Mutational analysis of a nanobody designed against a Leptospira Gam-like protein

A proline set among helical residues is the most distinctive feature of the site studied on the Gam-like protein of Leptospira interrogans. The binder was a 125-residue nanobody. All structures were modelled, and every effect on binding was calculated rather than measured.

Target sequence: MFGNVDTVRERFALSEKQLDEISKINEKHKKEHLKWLQKISPIEIKLEGLLMEPNVDLVKIRKLLVEIGKYSAEIRINQISHRLAIEKVLTQDQKSKIKEQRPESKFPVNLFSPERIILPIQGILH

Starting nanobody: QVQLVESGGGVVQTGDSLMLSCTVSGHISDILVMGWFRQTPRKQREFVAAISWSDGKAIYGNSVKGRFTVSRDNAKNMVYLRMNSLKPEDTAVYFCAVIRQYPFSIIRSSSYDYWGQGTQVTVSS

The two are predicted to dock like this:
């Protein structure tokens, strides 16, 4: 869909300054995303180990799932923060052009989705 | 993007030890889990072991627990599988694999994003 970086850049009229700022925002949020995933990985390994035991201890399982849930919430907060940071860089005209490029979306629910705003711009930078 | 190369396979006798290596290269900065799987003539890949890249926490399949050890060397970007007390039932093609996305169901092969080509281990009676 967004195969040509120059076309996407021109279509949304992004300045060089905006592209530089978005690149920094994307890098910051990518690092934070990785941080939380790295905290989840060893807990998921421990959880799988408990599930392999002949007697599954649901008390221990619950504690691990609660801990995973806390880090999963941080991932979702980081995604929301990422969208908000990108939106601060964009002009209202640019935000409106992004909405126009996705006319088939269900309006109230999908108009404010991070994926609608972030995905085209993340594709430009990677 | 990520390349995995297994080495160290071969033919050994029942009771022997063998160590497999997996070299990881390419875009490796966001690796979460490294895993080992094996495939026998029955054609389904069996989970062998996995290790968390960040802290070295490891898990083993029940058929190899106590006999196999997975370890990592982050400085060399390598993962090892030390196999002790080998049995004919351990005969298989061994694959290393990587999770870079969310690590759910780490014992399922479908959770792994990149795979090596495999190395053959044959254990004679």
């Amino acid at each position: 869909m967004f195969g040509n970086v120059d076309t996407v850049r021109e279509r949304f009229a992004l300045s060089e300054k905006q592209l530089d700022e978005i690149s920094k925002i994307n890098e910051k949020h990518k690092k934070e995303h990785l941080k939380w995933l790295q905290k989840i990985s060893p807990i998921e390994i421990k959880l799988e180990g408990l599930l392999m035991e002949p007697n599954v201890d649901l008390v221990k399982i619950r504690k691990l799932l609660v801990e995973i849930g806390k880090y999963s919430a941080e991932i979702r907060i980081n995604q929301i923060s990422h969208r908000l940071a990108i939106e601060k860089v964009l002009t209202q005209d640019q935000k409106s052009k992004i909405k126009e490029q996705r006319p088939e979306s269900k309006f109230p629910v999908n108009l404010f989705s991070p994926e609608r705003i972030i995905l085209p711009i993340q594709g430009i930078l990677h | 993007q990520v390349q995995l190369v297994e080495s160290g396979g071969g033919v050994v006798q029942t009771g022997d030890s063998l160590m497999l290596s997996c070299t990881v290269s390419g875009h490796i900065s966001d690796i979460l889990v490294m895993g080992w799987f094996r495939q026998t003539p029955r054609k389904q890949r069996e989970f062998v072991a996995a290790i968390s890249w960040s802290d070295g926490k490891a898990i083993y399949g029940n058929s190899v627990k106590g006999r196999f050890t997975v370890s990592r060397d982050n400085a060399k970007n390598m993962v090892y599988l030390r196999m002790n007390s080998l049995k004919p039932e351990d005969t298989a093609v061994y694959f290393c694999a990587v999770i870079r996305q969310y690590p759910f169901s780490i014992i399922r092969s479908s959770s792994y994003d990149y795979w090596g080509q495999g190395t053959q281990v044959t254990v004679s009676s």

Residues are numbered sequentially along each chain, not by an antibody convention. In the starting model, the nanobody's CDR2 loop covered the target's Pro42 and its neighbours, CDR1 lay against Leu34, Leu37 and Gln38, and CDR3 ran from Leu37 to Glu48. Each design was made from, and compared with, the best one so far, called the baseline.

1. S52A, in CDR2, was predicted to improve binding. The binder's Ser52 had rested against the target's Pro42, and alanine kept that contact. A proline ring offers no hydrogen-bonding partner to a hydroxyl, so a plain methyl group probably suited it better. This design became the baseline.

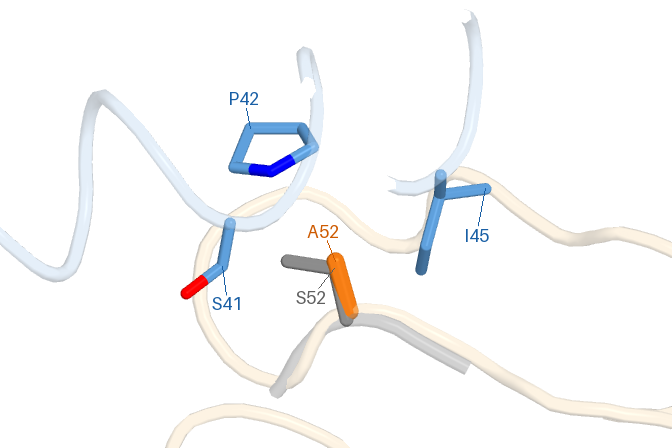
S52A beside the target's Ser41, Pro42 and Ile45, with the old side chain in gray, the new one in orange and target residues in blue. Here and below, any dashes link polar atoms that lie close in one sampled model; the text follows the consensus of the predictions, so the two can differ.

2. D30S, in CDR1, left predicted affinity about the same. Aspartate and serine both lay against the target's Leu34, suggesting that the charge mattered little there. In CDR3, Pro103 and Phe104 gained contact with the target's Leu37 and Ile40, respectively, and Ile106 moved from Glu44 to Glu48, with no net benefit. The mutation was not kept.

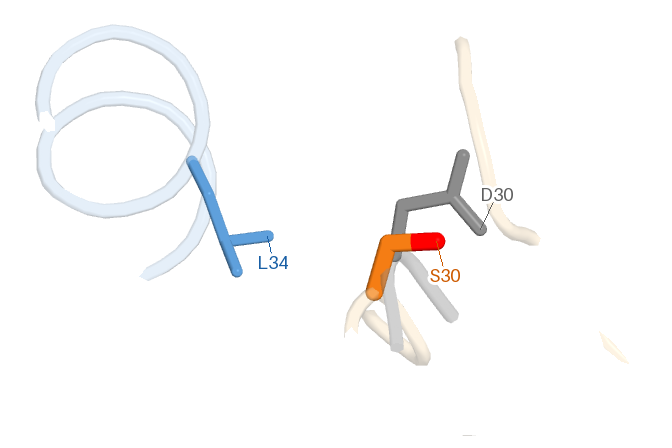
D30S next to the target's Leu34.

3. With S105L and I106F together in CDR3, computed binding went down sharply. The binder's Ser105 had grazed the target's Glu48, whereas leucine found no stable partner. Phe106 retained the isoleucine's contacts with Glu44 and Ile45 and added Glu48, and the binder's Tyr102 also reached Glu44. These contacts did not explain the loss. More hydrophobic bulk beside the target's carboxylates may have been unfavourable, but neither mutation was tested alone. Both were dropped.

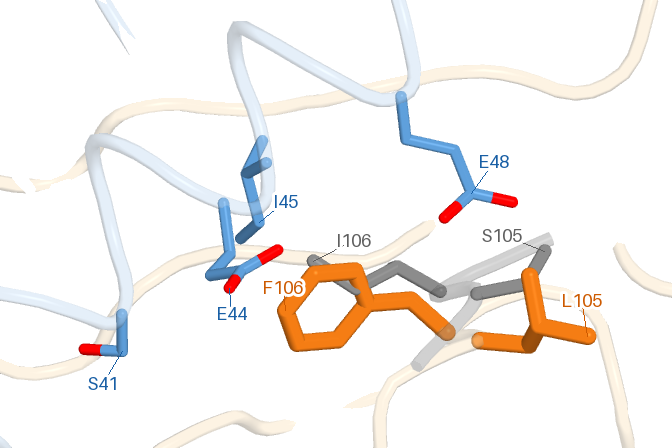
S105L and I106F with the target's Ser41, Glu44, Ile45 and Glu48.

4. F104W, in CDR3, made no appreciable difference to the modelled interaction. Phenylalanine had only brushed the target's Glu44, while the larger tryptophan settled against both Glu44 and Pro120. There was evidently room for a bigger ring, but the added contact brought no predicted advantage, and Phe104 stayed.

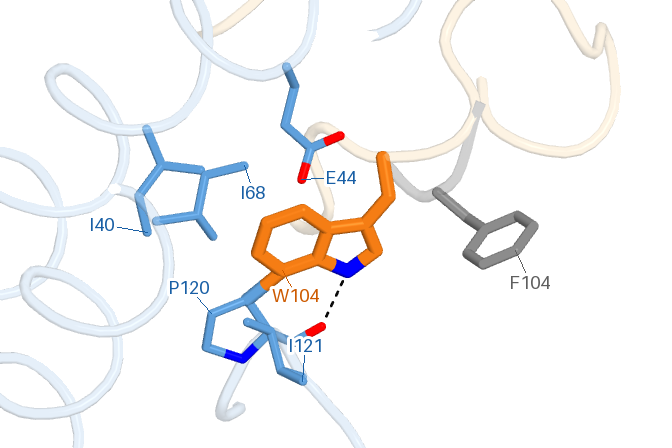
F104W among the target's Ile40, Glu44, Ile68, Pro120 and Ile121.

5. Y102F, also in CDR3, gave an essentially equivalent predicted binder. Tyr102 had touched the target's Leu37 and Ile40 in the starting model, but it had no persistent contact in this baseline, and neither did phenylalanine. The binder's Pro103 picked up Leu37, and Ile106 exchanged Glu44 for Glu48. The hydroxyl appeared dispensable in this background, and the baseline was unchanged.

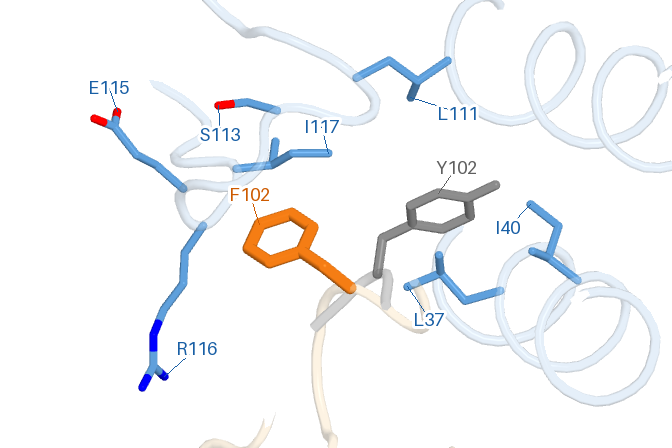
Y102F with nearby target residues, including Leu37, Ile40, Leu111 and Arg116.

6. Predicted affinity rose with K57T, in CDR2. Threonine contacted the same target residues as lysine had: Pro42, Ile45 and Lys46. The likely gain came from removing a positive charge beside Lys46 while offering a compact, branched side chain to the proline and isoleucine. Elsewhere, the backbone of the binder's Ile31 formed a hydrogen bond with Gln38, Tyr102 met Glu44 and Phe104 met Ser41, although Leu32 lost touch with Gln38. The mutation was carried forward.

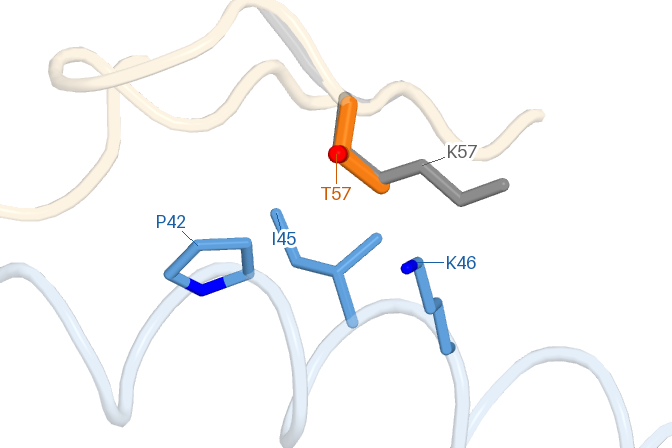
K57T against the target's Pro42, Ile45 and Lys46.

7. The modelled interaction got stronger when M34V in CDR1 was combined with I59T in CDR2. Neither methionine nor valine at binder position 34 made lasting contact with the target. Ile59 had spanned the target's Ile45, Glu48, Gly49 and Met52, and the smaller threonine kept only Ile45 and Gly49. Meanwhile, the binder's framework residue Asn62 gained a hydrogen bond to the Met52 backbone, and Ile106 reached Glu48. A shorter side chain at 59 may have let the framework approach the helix, but an indirect effect of Val34 could not be excluded. Both mutations entered the baseline.

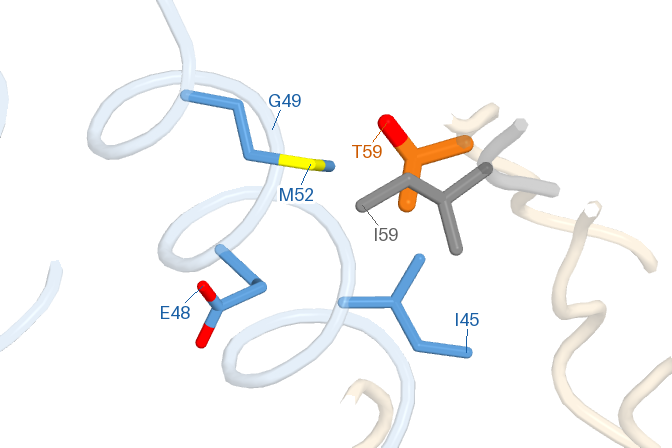
I59T with the target's Ile45, Glu48, Gly49 and Met52.

8. A52L, in CDR2, was predicted to impair binding severely. Alanine had sat against the target's Pro42, but leucine held no stable contact, and the nanobody shifted on the target. The binder's Val33 lost Ile45, and Ser54 lost both its side-chain contact with Gln38 and its hydrogen bond to that residue's backbone. A space that had accepted serine and alanine was apparently too tight for leucine, so that its greater hydrophobicity was of no use. Ala52 was retained.

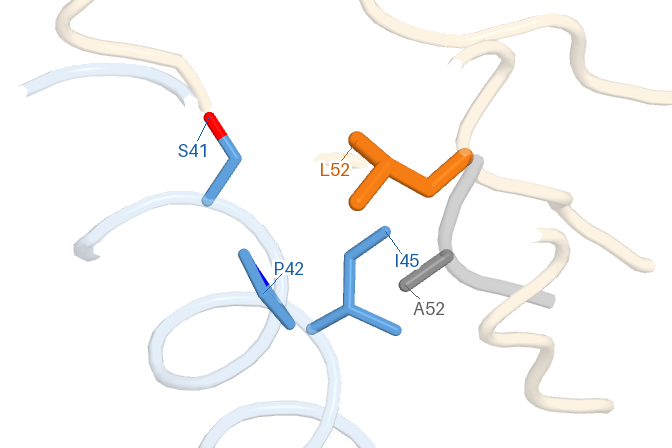
A52L beside the target's Ser41, Pro42 and Ile45.

9. L32Y in CDR1, together with T59I in CDR2, produced a far poorer predicted binder. In the baseline, the binder's Leu32 had lain against the target's Leu37, and Thr59 against Ile45 and Gly49. The new design could not be placed reliably on the target, so no contacts could be assigned. Isoleucine at 59 had been accommodated in earlier designs, which made the bulky tyrosine the likelier cause, though it was never tested separately. Neither mutation was adopted.

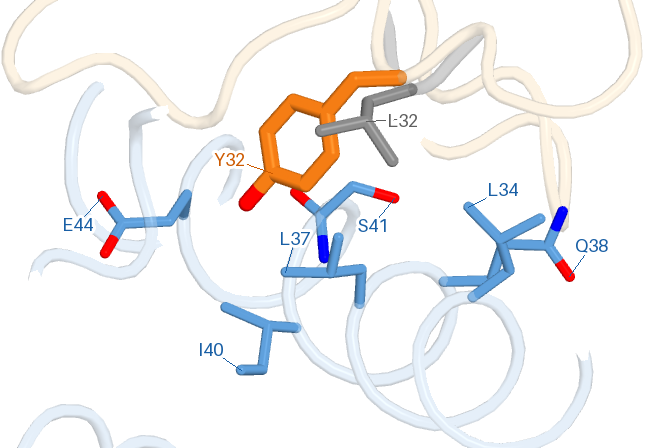
L32Y with target residues including Leu34, Leu37, Gln38 and Ser41.

10. Computed binding held roughly steady with S29I, in CDR1. Serine and isoleucine alike only skimmed the target's Leu34 and Gln38. The position seemed too peripheral for a hydrophobic side chain to bury useful surface, and the serine was kept.

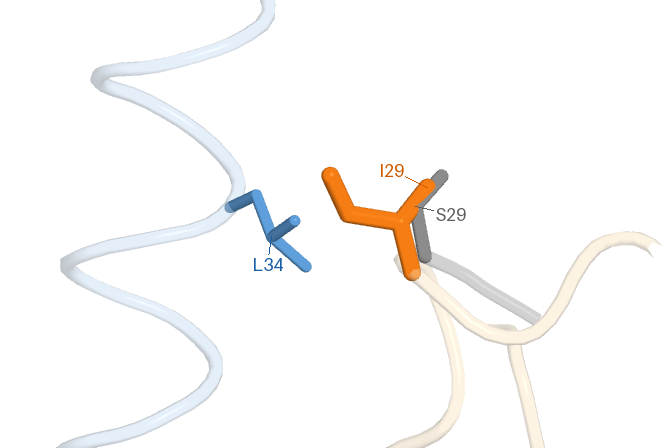
S29I near the target's Leu34.

11. S29L in CDR1 and I107V in CDR3 jointly had little effect on predicted affinity. Leu29 remained at the fringe of the target's Leu34 and Gln38, as serine had. Val107 preserved the isoleucine's contact with the target's Glu48, suggesting that this contact did not need the extra carbon. The pair was not carried forward.

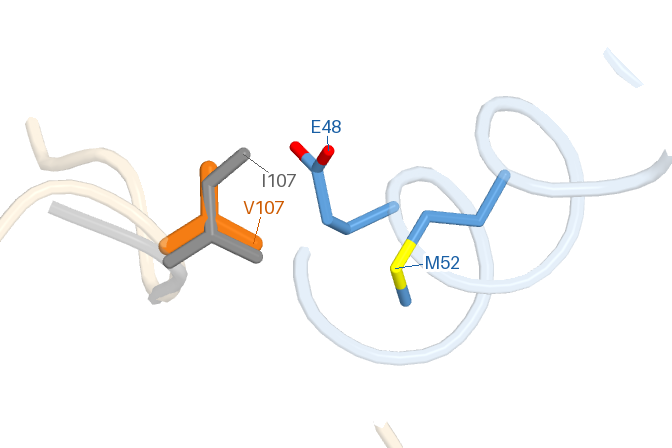
I107V with the target's Glu48 and Met52.

12. V33A in CDR1, paired with I107L in CDR3, left the modelled interaction about as strong as before. Shortening the binder's Val33 to alanine loosened its contact with the target's Ile45, and residue 107 moved from Glu48 to Met52. New hydrogen bonds joined the binder's Leu32 backbone to Ser41, and both Ser105 and the Ile106 backbone to Glu48. However, Thr57 came away from Ile45 and Lys46. The polar gains may have offset the lost packing, and the baseline stood.

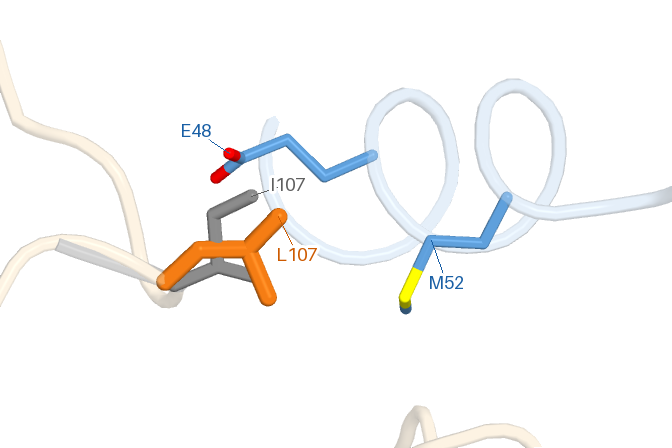
I107L with the target's Glu48 and Met52.

13. S29N, in CDR1, was predicted to be about neutral for binding. Like serine, asparagine made only glancing contact with the target's Leu34 and Gln38, and its amide gained no hydrogen bond to the target. It was not retained.

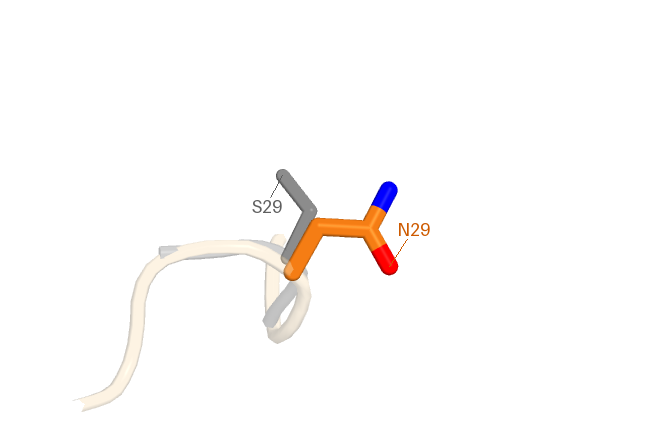
S29N, with no target residue close enough to be drawn.

14. With S29A, predicted affinity again stayed much the same. The marginal contact with the target's Leu34 and Gln38 survived removal of the hydroxyl. As with isoleucine, leucine and asparagine, the side chain probably lay too far out to matter. Ser29 remained in the baseline.

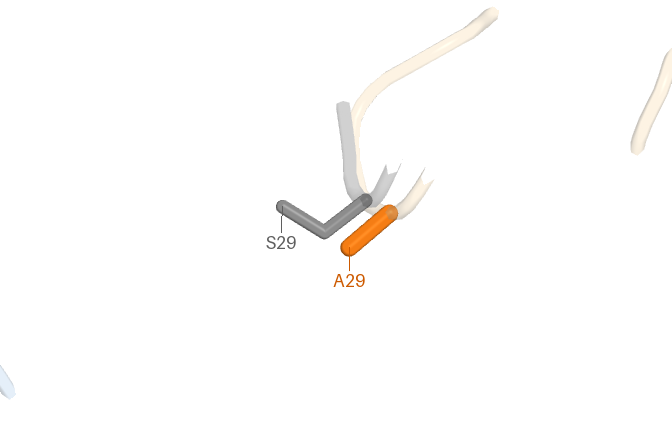
S29A, shown without target residues because none lies near enough.

15. D30S, made this time in the newer baseline, caused no clear change in computed binding. Aspartate had rested on the target's Leu34, while serine scarcely reached it. That edge contact therefore seemed to contribute little, and Asp30 was kept.

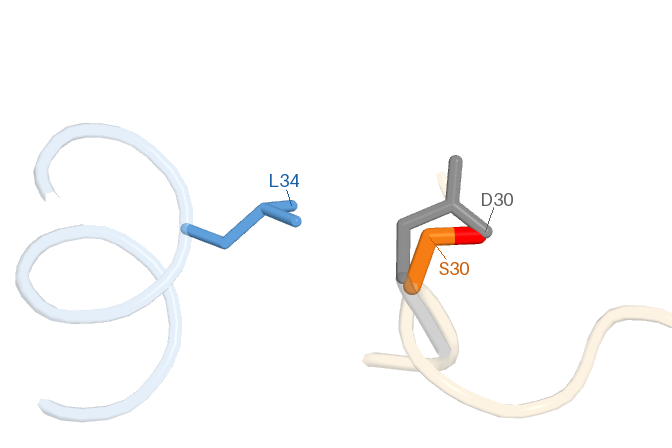
D30S and the target's Leu34.

16. I51Q, in CDR2, yielded a comparable predicted binder. Both isoleucine and glutamine were only just in touch with the target's Ile45, which may explain why the change in polarity went unnoticed at the interface. The mutation was not adopted.

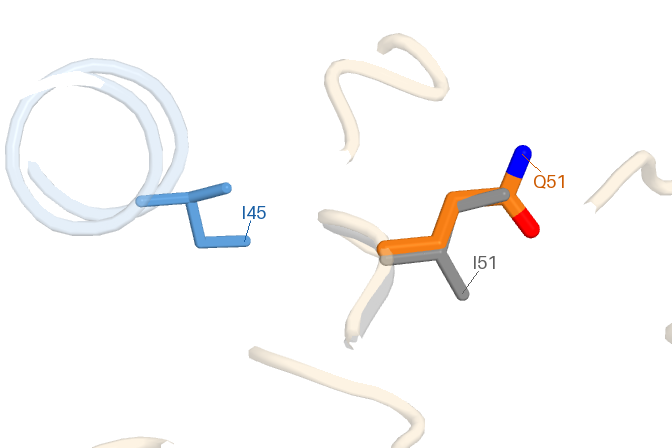
I51Q near the target's Ile45.

The best design overall was design 7, carrying M34V, S52A, K57T and I59T. It was a far better predicted binder than the starting nanobody, and its interface was modelled with confidence.

Final nanobody: QVQLVESGGGVVQTGDSLMLSCTVSGHISDILVVGWFRQTPRKQREFVAAIAWSDGTATYGNSVKGRFTVSRDNAKNMVYLRMNSLKPEDTAVYFCAVIRQYPFSIIRSSSYDYWGQGTQVTVSS

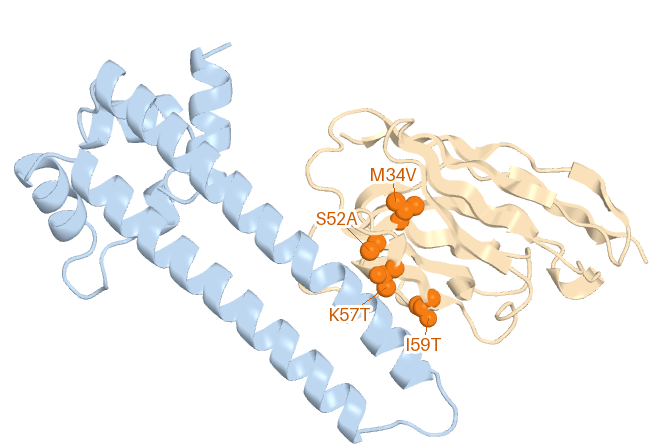
The final complex, with the target in pale blue, the binder in pale orange and side chains that differ from the start as orange spheres.

The predictions favoured compact CDR2 side chains over the target's helix: alanine at binder position 52 against Pro42, and an uncharged threonine at 57 beside Pro42, Ile45 and Lys46. Threonine at 59, over Ile45 and Gly49, was favoured in combination with the binder's Val34. In the final model, this core was flanked by hydrogen bonds from the binder's Ile31 and Ser54 to Gln38, Tyr102 to Glu44, and Asn62 to Met52. The binder's Leu32 covered Leu37, Phe104 lay over Ser41 and Glu44, and Val33, Ile106 and Ile107 supplied aliphatic contacts along Ile45 and Glu48. Binder positions 29, 30, 51, 102 and 104 tolerated the substitutions tried without predicted gain, as did 33 and 107 within paired changes. The models argued against a leucine-sized residue at 52, a positive charge at 57, Leu105 with Phe106, and Tyr32 with Ile59. Overall, they favoured a close fit to the helix over added bulk.